Designing a Small Binder for a Bacterial DDE-Type Recombinase

An exposed protein surface that mixes hydrophobic side chains, charges and backbone polar groups poses a chemical problem: a binder must cover the nonpolar parts without stranding polar groups that water would otherwise satisfy. Here the target was a bacterial DDE-type integrase/transposase/recombinase, possibly a single domain, and the site consisted mainly of strands and loops.

Target sequence: MNDNLLHQQFDAEEPFTVLHTDITQVRLLDHSWGYISAIIDEASREVITVIVRNSANKEQLHLTLDDLAKKLPTGVTPIVHSDQGWQYQTREYQSRVHAMGIIPSMSRKGNCHDNAPMESFF

Starting 71-residue binder: MEELVREVHEIIDEIPDDGDEQMKRDKRRLKKIVLRVAKMPRARTRLRIIKMALQLDGKLAVEALVQLYTQ

The binder began with its third and fourth helices against the site. Each design was compared with the parent sequence, meaning the best one so far. All structures and binding outcomes were predictions, with no affinity measurements behind them. Substitutions always refer to the binder.

Design 1. The substitutions p.Leu60Ala and p.Gln67Asn shortened two side chains in helix 4. Leu60 had rested on target Val52, Arg53 and Asn54, and Gln67 on target Val26, Leu28 and Leu29. When both were applied, predicted binding fell sharply. No reliable pose emerged, perhaps because the shorter residues could not reach their partners.

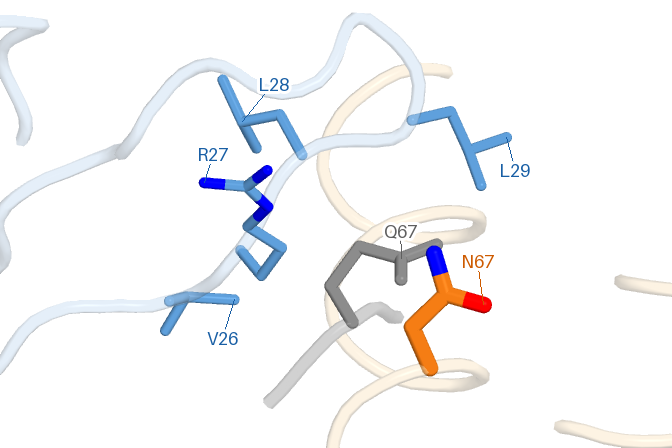
Close-up of p.Gln67Asn beside target Val26, Arg27, Leu28 and Leu29, with the old side chain gray, the new one orange and target residues blue. Here and below, any dashes link polar atoms that lie close in one sampled model; the text follows the consensus of the predictions, so the two can differ.

Design 2. Here p.Arg42Gln accompanied p.Leu65Lys. Loop residue Arg42 had hydrogen-bonded to target Ser120 and touched Phe121, despite the nearby like charge of target Arg45; Leu65 had grazed target Ile36. The pair greatly weakened the modelled interaction. The binder could not be placed with confidence, and a charge beside hydrophobic Ile36 was one possible cause.

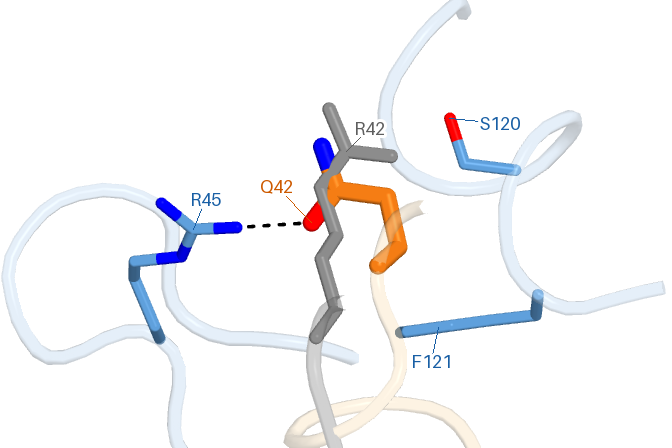
Close-up of p.Arg42Gln with target Arg45, Ser120 and Phe121.

Design 3. The substitutions p.Arg48Met and p.Glu63Leu removed two charges. Arg48 had leaned on target Val47, and Glu63 had brushed target Leu28. This variant was expected to bind on par with the parent sequence. Both new residues kept those contacts, suggesting that neither charge was essential, although binder Gln22 and Ala64 lost their packing.

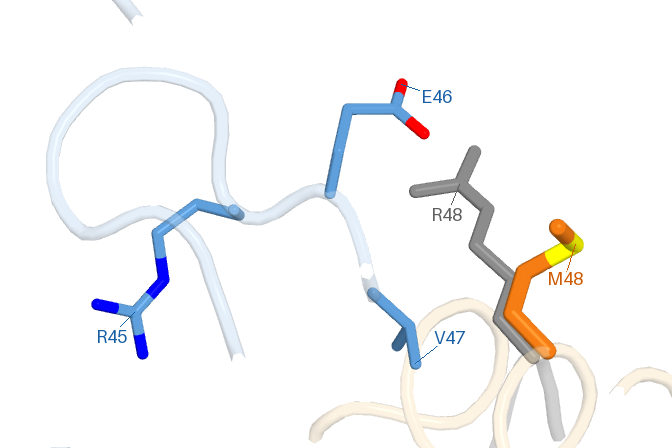
Close-up of p.Arg48Met with target Arg45, Glu46 and Val47.

Design 4. This design combined p.Ala61Met, p.Glu63Leu and p.Gln67Leu. Ala61 had skimmed target Val52, while Glu63 and Gln67 lay by the target segment around Leu28. With all three applied, computed binding dropped steeply, leaving no dependable pose. Since Leu63 had been tolerated in design 3, suspicion fell on bulk at 61 or the lost amide at 67.

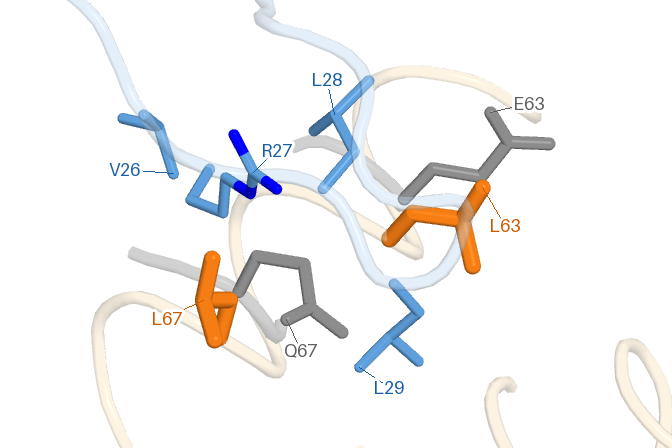
Close-up of p.Gln67Leu and p.Glu63Leu with target Val26, Arg27, Leu28 and Leu29.

Design 5. The substitutions were p.Ile49Leu and p.Ala64Lys. Ile49, in helix 3, had sat among target Val47, Val50 and Phe121, and Ala64 against target Ile36. Together they severely weakened the predicted interaction. The placement was uncertain, but a long, charged lysine plausibly suited the hydrophobic spot less well than alanine.

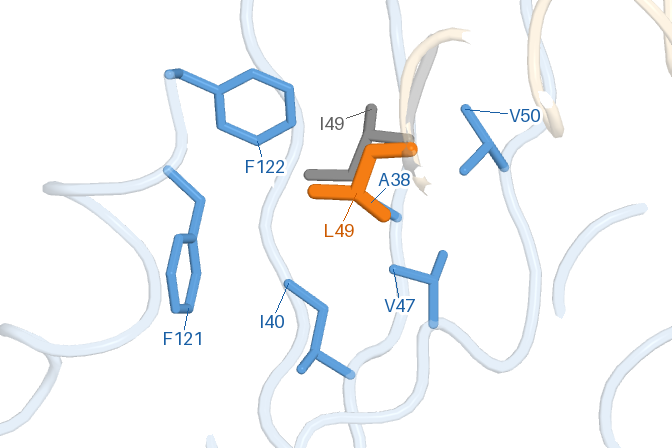
Close-up of p.Ile49Leu, laid onto the parent's pose, near target Val47, Val50, Phe121 and Phe122.

Design 6. Here p.Ala53Leu was paired with p.Leu60Val. Ala53 had contacted target Val50, and Leu60 the target stretch from Val52 to Asn54. The variant was predicted to bind far more weakly than its parent. No credible pose was found; crowding at 53 or lost reach at 60 could have been responsible.

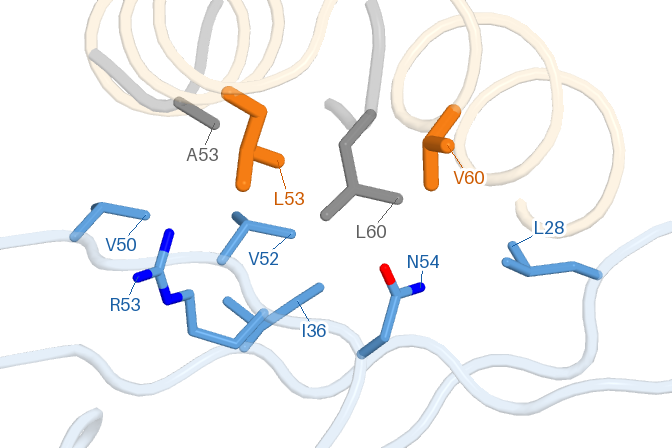
Close-up of p.Leu60Val and p.Ala53Leu near target Val50, Val52, Arg53 and Asn54.

Design 7. This design carried p.Arg46Ile, p.Leu56Val and p.Ala64His. Arg46 had hydrogen-bonded to the backbone of target Ser120, Leu56 had lightly touched the target strand around Ile51, and Ala64 had met target Ile36. When these were introduced, expected binding fell heavily, and no pose was trustworthy. Isoleucine could not supply arginine's hydrogen bond, and histidine may have crowded Ile36.

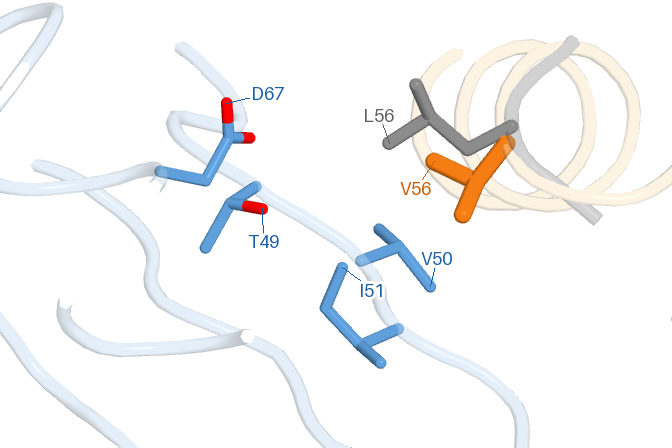
Close-up of p.Leu56Val, laid onto the parent's pose, with target Thr49, Val50, Ile51 and Asp67.

Design 8. The substitution p.Ile49Val trimmed the residue between target Val47, Val50 and Phe121, while p.Ala61Tyr enlarged one that had just reached target Val52. Their joint effect was a much weaker modelled interaction, without a convincing pose. As in design 4, a large residue at 61 may not have fitted, though the smaller valine could also have contributed.

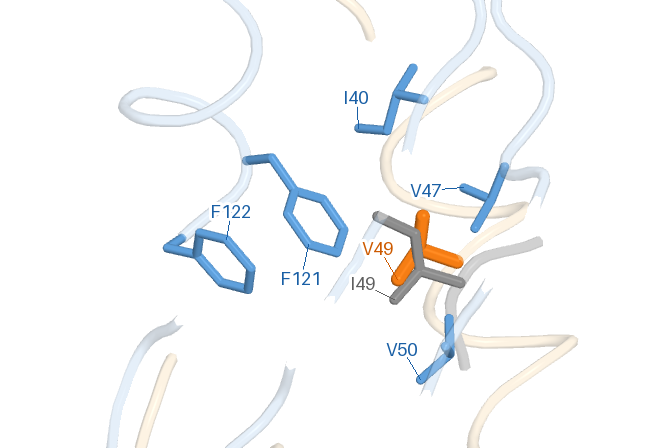
Close-up of p.Ile49Val near target Val47, Val50, Phe121 and Phe122.

Design 9. Here p.Arg46Met joined p.Asp57Tyr. Arg46 had bonded to the target Ser120 backbone; loop residue Asp57 had bonded to the target Val52 backbone and formed a salt bridge with Arg53. This variant was expected to bind much less well. Its pose was unresolved, possibly because polar anchors had been removed from both ends of helix 3.

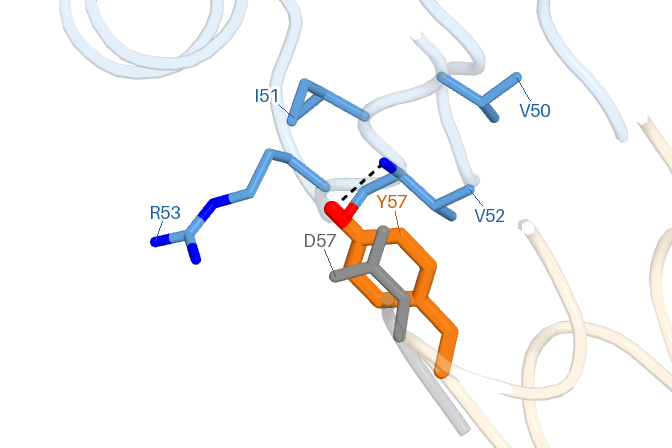
Close-up of p.Asp57Tyr with target Val50, Ile51, Val52 and Arg53.

Design 10. The substitutions were p.Asp26Leu and p.Ala53Ser. Asp26, in helix 2, had made no lasting target contact, whereas Ala53 had rested on target Val50. With both applied, predicted binding rose, and this design became the parent sequence. Leu26 packed against target Leu29, while Ser53 only grazed target Val50 and Val52. Binder Glu63 gained packing on target Leu28 and Leu29 and a hydrogen bond to the latter's backbone. Better coverage of these leucines probably outweighed the hydrogen bonds lost by binder Arg42 and Asp57.

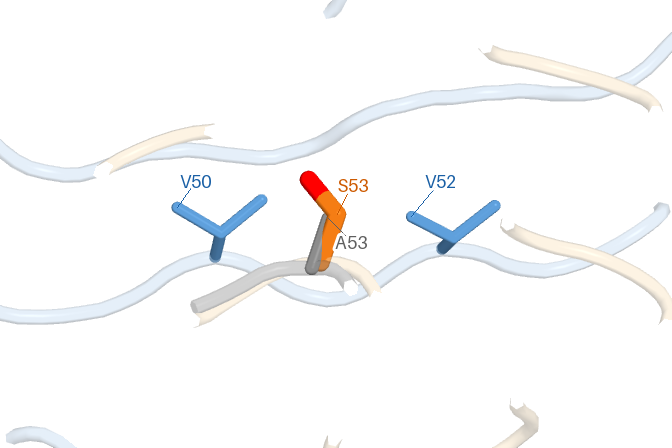
Close-up of p.Ala53Ser with target Val50 and Val52.

Design 11. The reversion p.Ser53Ala was combined with p.Leu56Asp. Ser53 had brushed target Val50 and Val52, and Leu56 now lay on target Ile51. The pair strengthened the computed interaction and was carried forward. Ala53 touched the same valines lightly. Asp56 kept the Ile51 contact, hydrogen-bonded to the target Val52 backbone and formed a salt bridge with target Arg53. The likely benefit was a carboxylate that satisfied both backbone and charge.

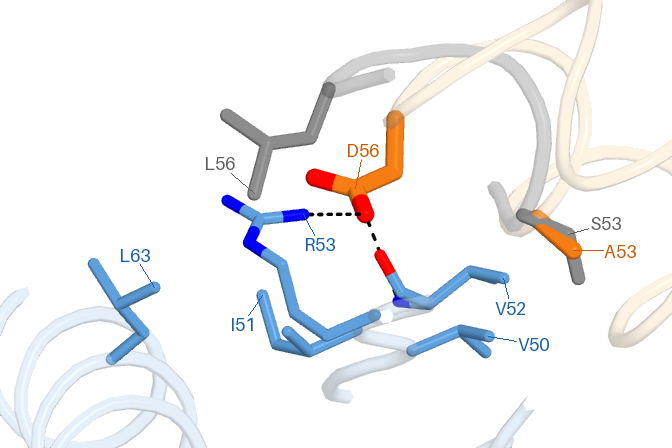
Close-up of p.Leu56Asp and p.Ser53Ala near target Val50, Ile51, Val52 and Arg53.

Design 12. This design introduced p.Arg46Ile and p.Asp56Glu. Arg46 had by now shifted to target Phe122, packing on it and bonding to its backbone; Asp56 had engaged target Ile51, Val52 and Arg53. The variant was predicted to bind more weakly than its parent. Ile46 packed on target Phe121, and Glu56 kept the salt bridge and Ile51 contact. Neither retained its backbone hydrogen bond, which may explain the decline.

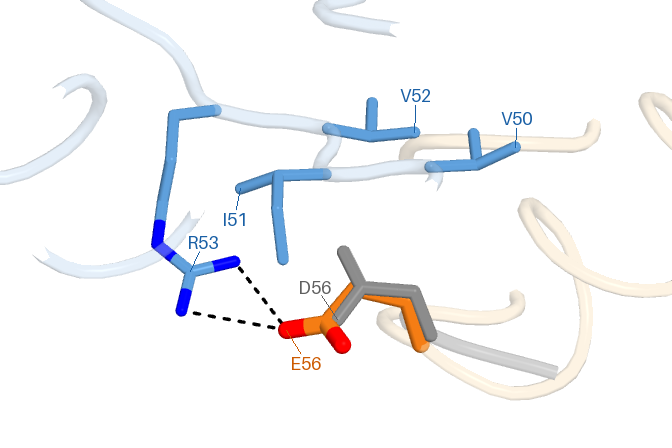
Close-up of p.Asp56Glu with target Val50, Ile51, Val52 and Arg53.

Design 13. The substitutions were p.Ile49Met, p.Met52Phe and p.Asp56Tyr. Ile49 had touched target Val47, Val50, Phe121 and Phe122; Met52, target Val47, Thr49 and Val50; and Asp56, target Ile51 through Arg53. When all were applied, predicted binding stayed about level, and the parent was retained. Met49 kept only Val50 and Phe121, Phe52 exchanged Thr49 for Ile48, and Tyr56 had no persistent contact. New interactions from binder Thr45 and Ala53 may have compensated.

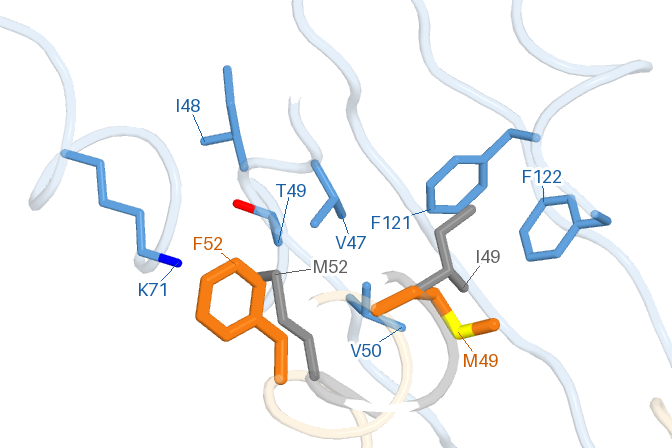
Close-up of p.Met52Phe and p.Ile49Met near target Val47, Ile48, Val50 and Phe121.

Design 14. This design combined p.Met52Gly, p.Glu63Thr and p.Tyr69Phe. Met52 had covered target Val47, Thr49 and Val50, Glu63 had held target Leu28 and Leu29, and Tyr69 had grazed target Phe122. The set left the modelled interaction essentially unchanged and was not adopted. Gly52 scarcely reached Val50, and Thr63 kept only Leu28. Binder Phe69 and Leu65 now packed on Phe122, perhaps offsetting those losses.

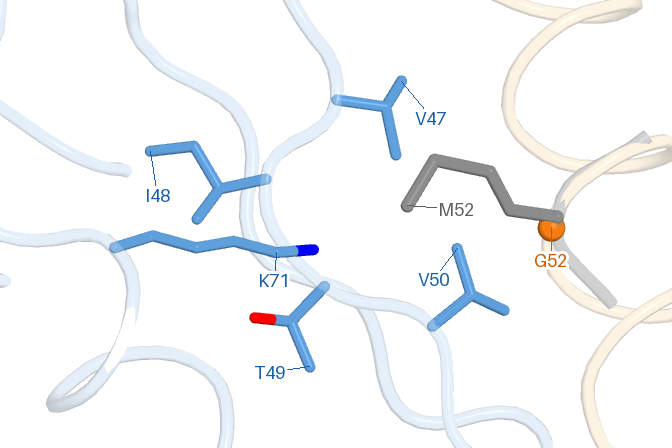
Close-up of p.Met52Gly near target Val47, Ile48, Thr49 and Val50.

Design 15. Here p.Gln22Val accompanied p.Leu60Glu. Gln22 had leaned on target Leu29, and Leu60 on target Val52, Arg53 and Asn54. This variant was expected to bind far more weakly. Val22 only brushed Leu29, and Glu60 traded leucine's packing for a salt bridge with Arg53. Binder Asp56 lost its backbone hydrogen bond and approached the like charge of target Asp67. The added ion pair apparently could not replace a well-fitted leucine.

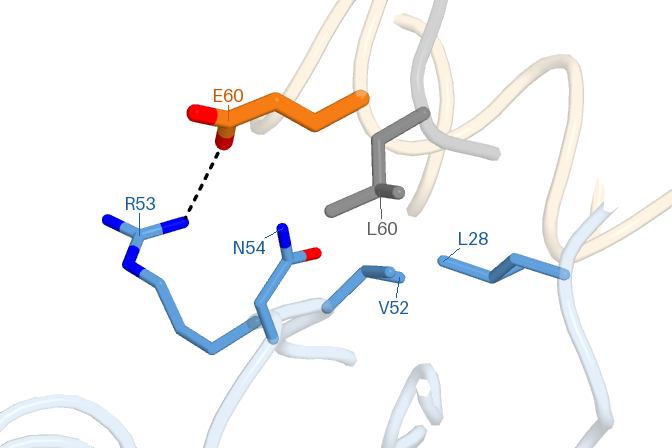
Close-up of p.Leu60Glu with target Leu28, Val52, Arg53 and Asn54.

Design 16. The substitutions were p.Thr45Ile, p.Arg48Gln and p.Leu65Phe. Thr45 had lightly touched target Ile40, Arg45 and Val47; Arg48 had rested on target Val47; and Leu65 had skimmed target Ile36. With these applied, computed binding went up, giving a new parent sequence. Ile45 packed on target Arg45 and Phe121, Gln48 kept Val47, and Phe65 settled against Ile36. Larger nonpolar side chains probably filled loose contacts, although no single substitution could be credited.

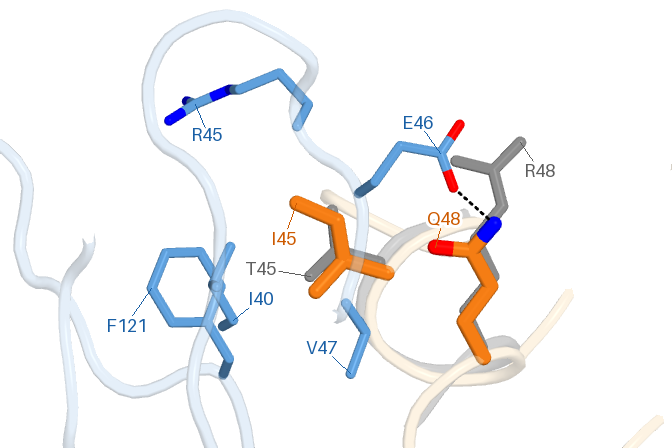
Close-up of p.Thr45Ile and p.Arg48Gln near target Arg45, Val47 and Phe121.

Design 17. This design carried p.Ile45Leu, p.Ala64Gly and p.Gln67Arg. Ile45 had contacted target Arg45 and Phe121, and Ala64 had grazed target Val26, Leu28 and Ile36. Gln67 had packed on target Leu29 and bonded to the Arg27 backbone. The combination weakened the predicted interaction. Leu45 exchanged Arg45 for Ile40 and Val47, Gly64 lost Ile36, and Arg67 preserved glutamine's interactions. These modest shifts did not clearly explain the result, though glycine may have destabilized helix 4.

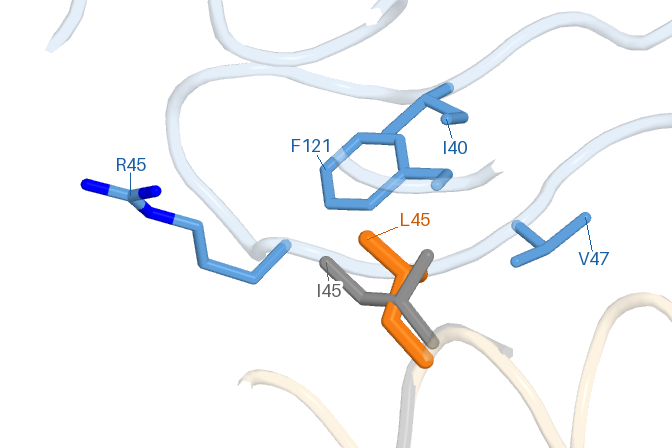
Close-up of p.Ile45Leu with target Ile40, Arg45, Val47 and Phe121.

Design 16 was the best overall, with a confidently modelled interface and far better predicted binding than the starting binder. It retained p.Asp26Leu, p.Thr45Ile, p.Arg48Gln, p.Leu56Asp and p.Leu65Phe.

Final binder sequence: MEELVREVHEIIDEIPDDGDEQMKRLKRRLKKIVLRVAKMPRARIRLQIIKMALQDDGKLAVEAFVQLYTQ

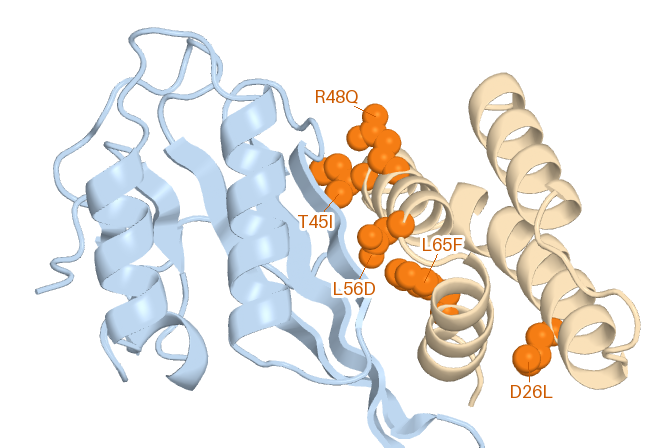
The whole final complex, with the target pale blue, the binder pale orange and side chains that differ from the start shown as orange spheres.

Because substitutions always came in groups, the preferences of individual positions remained inferences. The predictions favored broad nonpolar coverage: binder Ile45 and Ile49 on the patch formed by target Val47, Val50, Phe121 and Phe122, Leu60 across target Val52 to Asn54, Leu26 on target Leu29, Phe65 on target Ile36, and Leu68 on target Val26 and Phe122. They also favored polar groups able to reach the target backbone, notably Asp56 at target Val52, where it also paired with Arg53, and Gln67 at target Arg27.

Binder positions 48, 52 and 63 appeared permissive, and Met49 and Tyr56 were tolerated together alongside Phe52. The predictions disfavored designs that shortened or charged Leu60, replaced Arg46 with a nonpolar residue, put bulk at 53, 61 or 64, or placed lysine beside target Ile36. Overall, they favored close hydrophobic packing, small residues such as alanine at those three positions, and a short acidic side chain at 56.